User: A methionine sits on a strand of my target, a DUF4369 domain-containing protein from a Flavobacteriales bacterium, and a 64-residue minibinder lies alongside it.

Target: MNFIKIHIKSILLCTFLLVSGNLVHAQLYPVPLAQRVSNAQVIIEGIVISHVSFWDDQHHNIYTSNIIEVYKVFKGSLSAAKVEIITEGGKVGNEMQTVTHSLKLKIGDVGIFTCNANNINKADDTINQGYASFRTYADLQGFLVYDITKMSATDPFNSYSDVKTNLYPAITGLTNEQVRTIKEVNLYQKAK

Starting binder: GPEVTVTVDIDGKTYPAQAEEYRYDPETGEWKIKLPDFLLREKDLTPGDLANKKVIVTIKFPED

How do they meet?

Reply: All structures and binding outcomes here are computed predictions, not measurements. The methionine is target Met96. The binder's stretch from Val55 to Phe61 pairs, backbone to backbone, with target Thr100, Thr98, Met96 and Asn94. Binder Lys54 forms a salt bridge with target Glu88, while binder Glu30, Ile33, Lys34, Leu35 and Leu40 meet the target's N-terminal segment.

User: What does I59Y do to the binder?

Reply: It ranks about level with the start, which remains the incumbent, the best design so far. Tyrosine keeps the strand's backbone bond to target Met96 and adds packing against Met96 and Thr98. The binder also shifts and loses contact with target His7 and Ile4, possibly offsetting that gain.

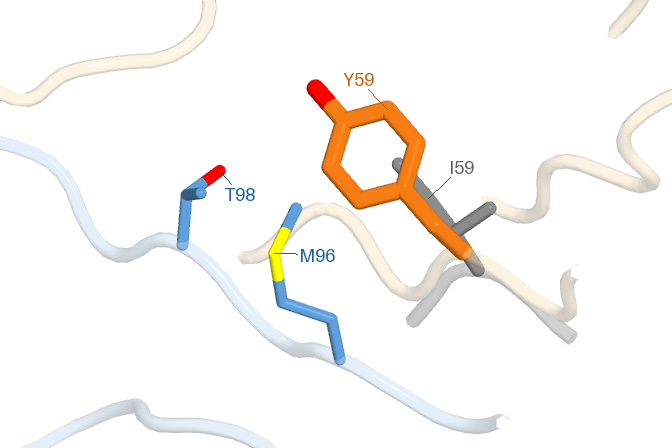
I59Y beside target Met96 and Thr98, with the old side chain gray, the new one orange and target residues blue. In every panel, a dashed line is a polar contact in that particular model; only those that persist from model to model count as bonds in the text.

User: And E21S?

Reply: Predicted binding is essentially unchanged. This loop glutamate only grazes target Phe3, and serine finds no lasting partner, so there seems little to lose.

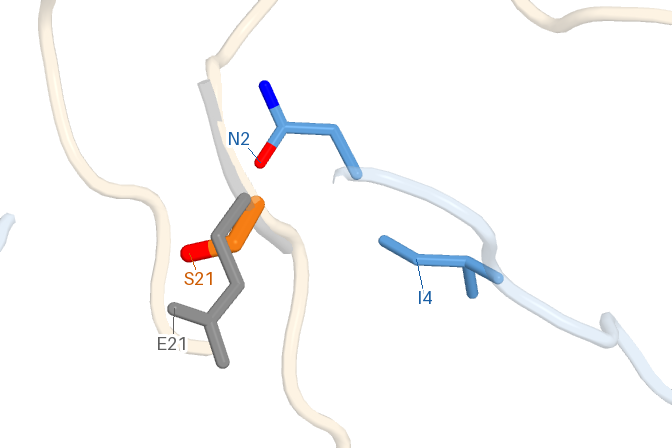
E21S near target Asn2 and Ile4, with the old binder overlaid on the new pose.

User: What about P47A?

Reply: The step is computed to be neutral. The loop proline brushes target Val19, and alanine gives up that marginal contact.

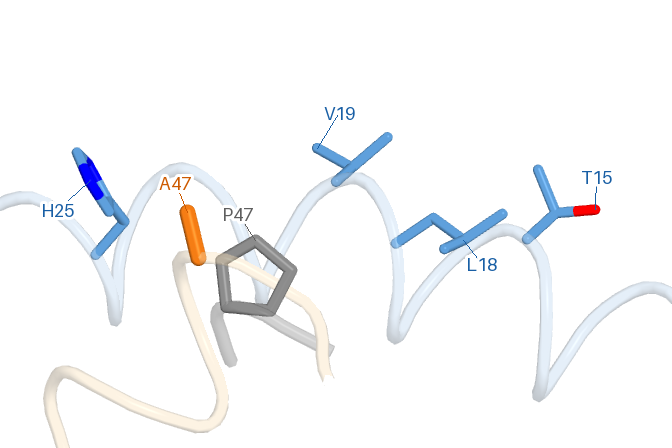
P47A with target Thr15, Leu18, Val19 and His25.

User: How does L40N fare?

Reply: It ranks higher and becomes the incumbent. Leucine in the binder's helix rests against target Asn2, whereas asparagine has no steady partner. The binder resettles, losing contacts with target His7 and Ile4, while its Lys54 gains packing against target Glu88 and a salt bridge to Asp139, despite nearing the positive Arg135. The benefit may therefore be indirect.

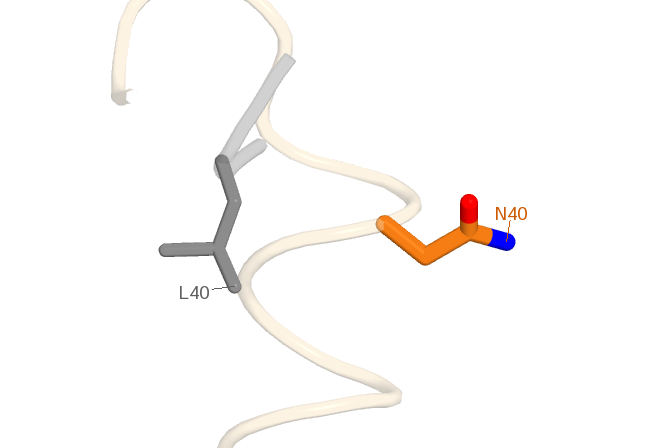
L40N, with the old binder overlaid on the new pose.

User: What happens with V55S?

Reply: It is predicted to impair binding. Serine keeps this strand position's bonds to target Thr100 and touches Phe16, but binder Lys54 loses its bridge to target Asp139 and its packing against Glu88. Valine's branched side chain favors an extended backbone, which may help position the neighboring lysine.

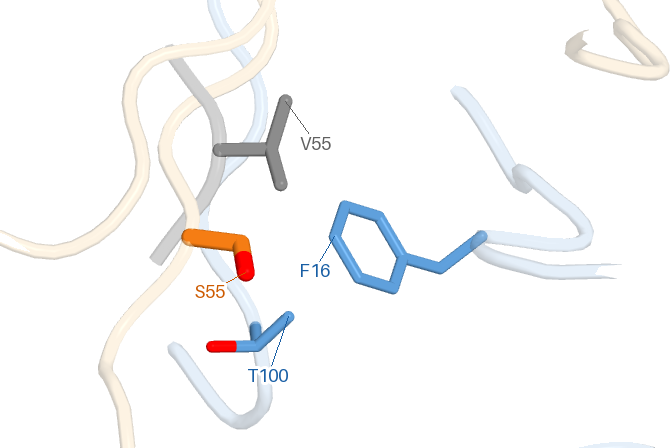
V55S with target Phe16 and Thr100.

User: And I33L?

Reply: The ranking holds steady. In the incumbent's pose this strand position no longer has a persistent target contact, and leucine adds none.

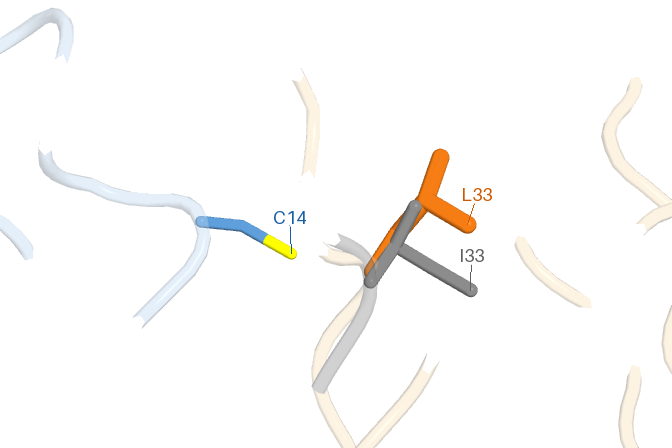
I33L near target Cys14.

User: What does V57N do?

Reply: It gives a poorer predicted binder. Asparagine retains the backbone pairing with target Thr98 and adds a hydrogen bond to it, yet binder Lys54 loses its bridge to target Asp139. Asparagine suits strands less well than valine, which may outweigh the new bond.

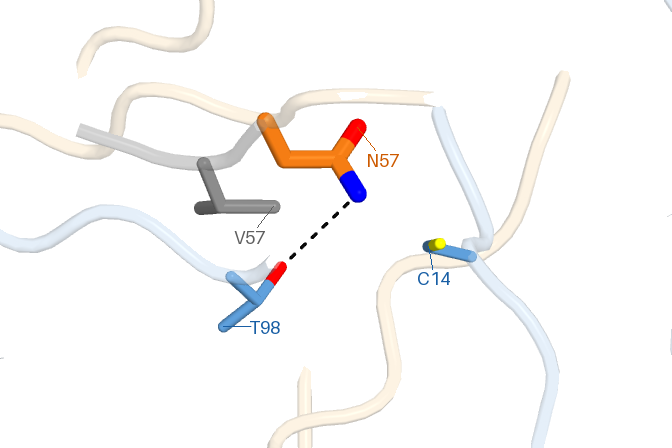
V57N with target Cys14 and Thr98.

User: How about E30K?

Reply: This charge reversal ranks lower. Neither the incumbent's glutamate nor the lysine holds onto the target from this strand, so although the binder moves, the contacts don't explain the loss.

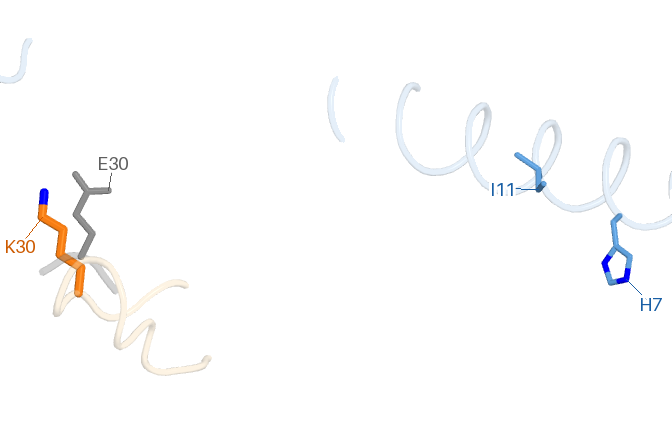
E30K with target His7 and Ile11.

User: And K54E?

Reply: The change is computed to be unfavorable. The loop lysine bridges to target Glu88 and Asp139. Glutamate still lies against target Val99, but forfeits those bridges and puts a negative charge beside Glu88. This patch appears to prefer a positive partner.

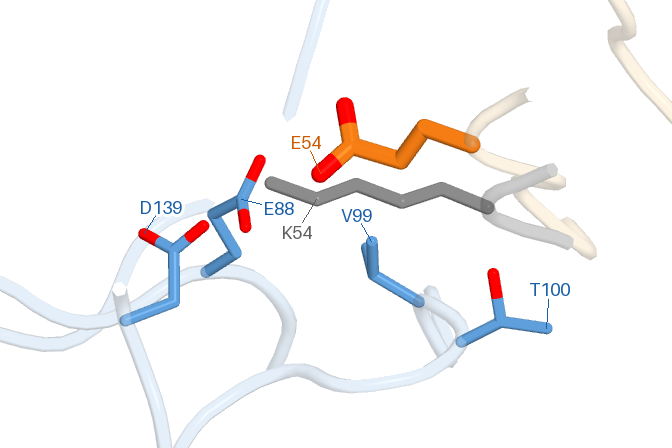
K54E with target Glu88, Val99, Thr100 and Asp139.

User: What comes of G48M?

Reply: It makes no appreciable difference to predicted binding. Methionine offers more hydrophobic surface than glycine, but neither engages the target consistently from this loop.

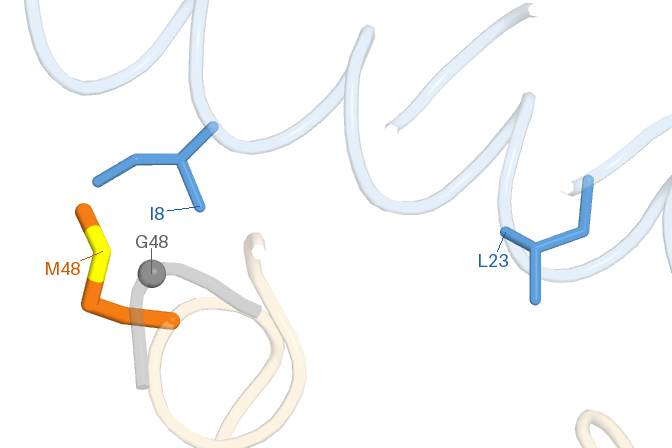
G48M with target Ile8 and Leu23.

User: And L39M?

Reply: It ranks below the incumbent. Neither side chain has a stable target contact from the helix. The binder shifts and its Lys54 moves away from target Arg135, which should if anything ease repulsion, so the cause is unclear.

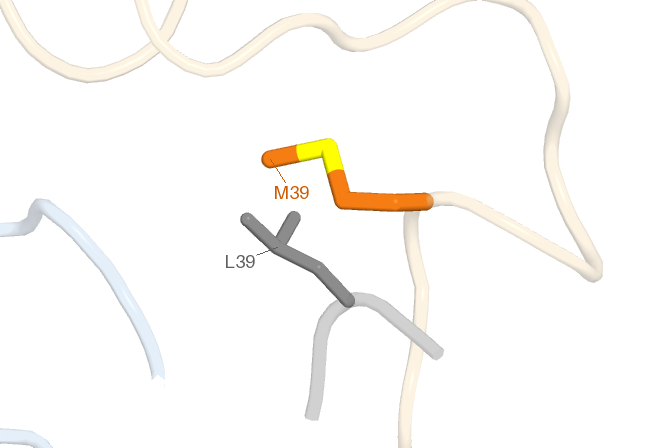
L39M, with the old binder overlaid on the new pose.

User: What about K54N?

Reply: This step is predicted to impair binding. Asparagine stays against target Val99 but cannot form salt bridges with Glu88 and Asp139. Since a neutral replacement falls short as well as an acidic one, losing lysine's charge and reach probably matters even without added repulsion.

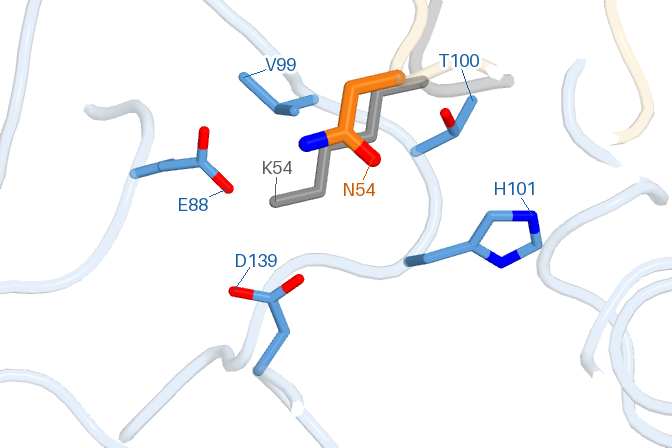
K54N with target Glu88, Val99, Thr100, His101 and Asp139.

User: How does I59F fare?

Reply: It yields a better predicted binder and joins L40N in the incumbent. Isoleucine by now both hydrogen-bonds to the backbone of target Met96 and nestles against that residue, and phenylalanine does likewise. Its broad ring may fit the flexible, sulfur-containing side chain better. Tyrosine's neutral result could reflect its hydroxyl or the absence of L40N in that step, so a ring alone is no guarantee.

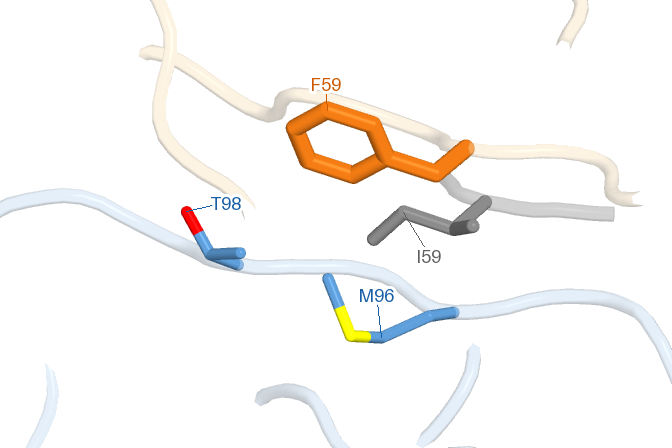
I59F with target Met96 and Thr98.

User: And V57E?

Reply: It is computed to be unfavorable. Like asparagine, glutamate keeps the backbone pairing and adds a hydrogen bond to target Thr98. This time binder Lys53 loses its backbone bond to target Thr100. Both polar replacements seem to disturb how the strand and adjoining loop sit.

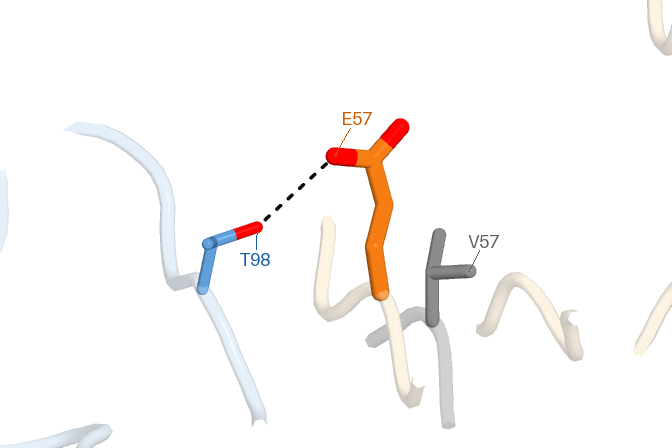
V57E beside target Thr98.

User: What does V55T do?

Reply: It ranks about the same, so valine stays. Threonine preserves the hydrogen bonds and packing with target Thr100. It branches close to the backbone as valine does and serine does not, suggesting that shape matters more here than hydrophobicity.

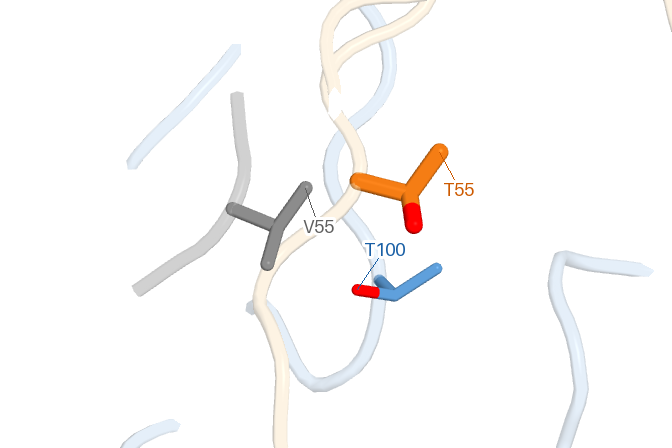
V55T beside target Thr100.

User: How about T58Y?

Reply: Predicted binding stays level. Threonine on the pairing strand touches and hydrogen-bonds to target Gln97. Tyrosine bonds to target Glu95 instead and spreads across Trp55, Glu95 and Gln97, apparently an even trade despite the wider footprint.

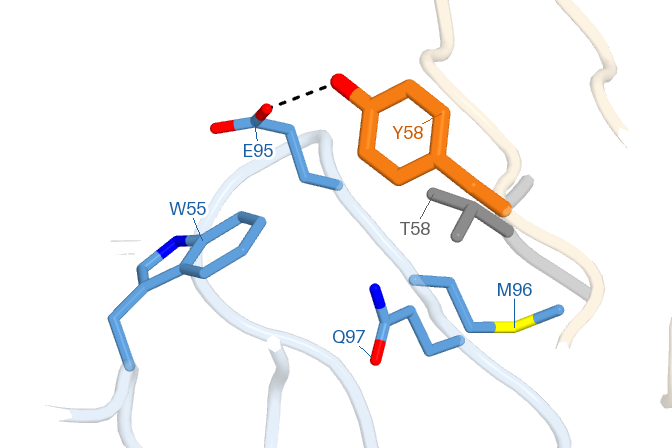
T58Y with target Trp55, Glu95, Met96 and Gln97.

User: And P36G?

Reply: It is predicted to improve binding and is carried forward with L40N and I59F. Proline in the binder's helix leans on target Phe16, while glycine makes no lasting contact. A freer backbone might let the binder settle differently, but the contacts themselves don't account for the gain.

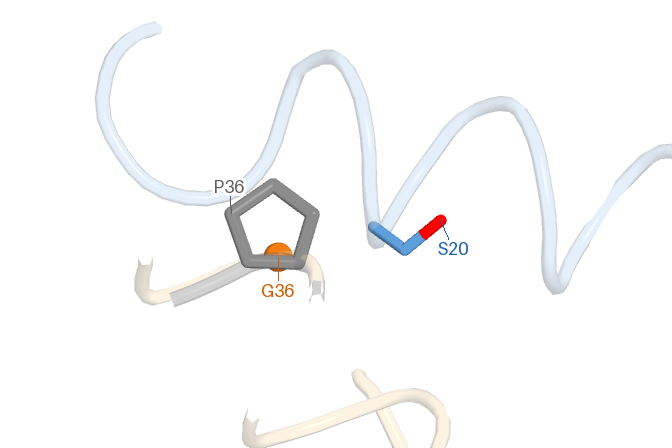
P36G near target Ser20, with the old binder overlaid on the new pose.

User: What happens with K53A?

Reply: The result is a poorer predicted binder. The loop lysine only skims target Gln27 and Thr100, and alanine skims Ala26 and Thr100. Farther away, binder Phe61 loses its packing against target Lys91, so the cost may come from repositioning the whole binder.

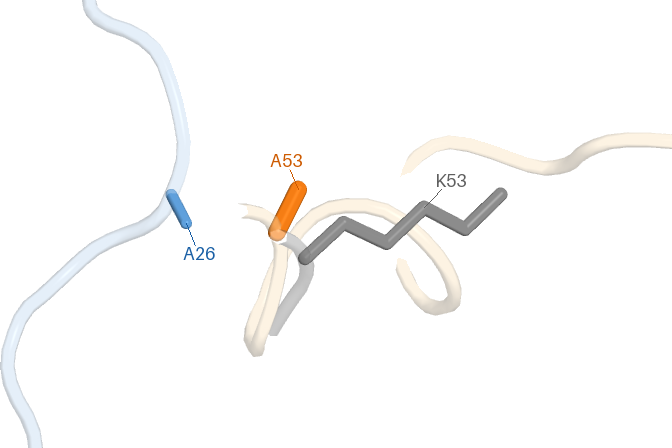
K53A near target Ala26.

User: Which design is best overall?

Reply: P36G+L40N+I59F, which ranks far higher than the start and has a confidently predicted interface.

Its sequence is: GPEVTVTVDIDGKTYPAQAEEYRYDPETGEWKIKLGDFLNREKDLTPGDLANKKVIVTFKFPED

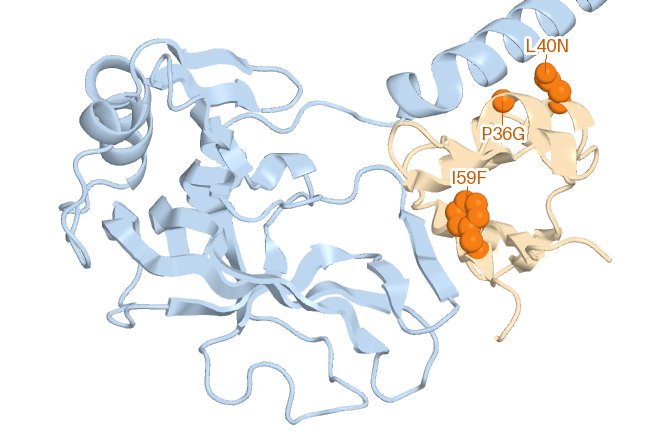
The final complex, with the target pale blue, the binder pale orange and the changes P36G+L40N+I59F as orange spheres.

User: So what does this target want from a binder?

Reply: The predictions favor a binder strand whose positions 55, 57, 59 and 61 pair with the backbone of target Thr100, Thr98, Met96 and Asn94. Along it, they favor a branched valine or threonine at 55, valine at 57, and phenylalanine at 59 against target Met96, which binder Phe61 also touches. Position 58 accepts threonine or tyrosine.

Just before that strand, they favor lysine at 54, reaching target Glu88 and Asp139, and lysine over alanine at 53. In the binder's helix, Gly36 and Asn40 are preferred, probably for indirect reasons.

The changes to avoid, by these predictions, are acidic or short neutral replacements for binder Lys54, serine at 55, and polar side chains at 57, even when they add a hydrogen bond. E30K and L39M also rank lower, so a position without target contacts is not necessarily free to change.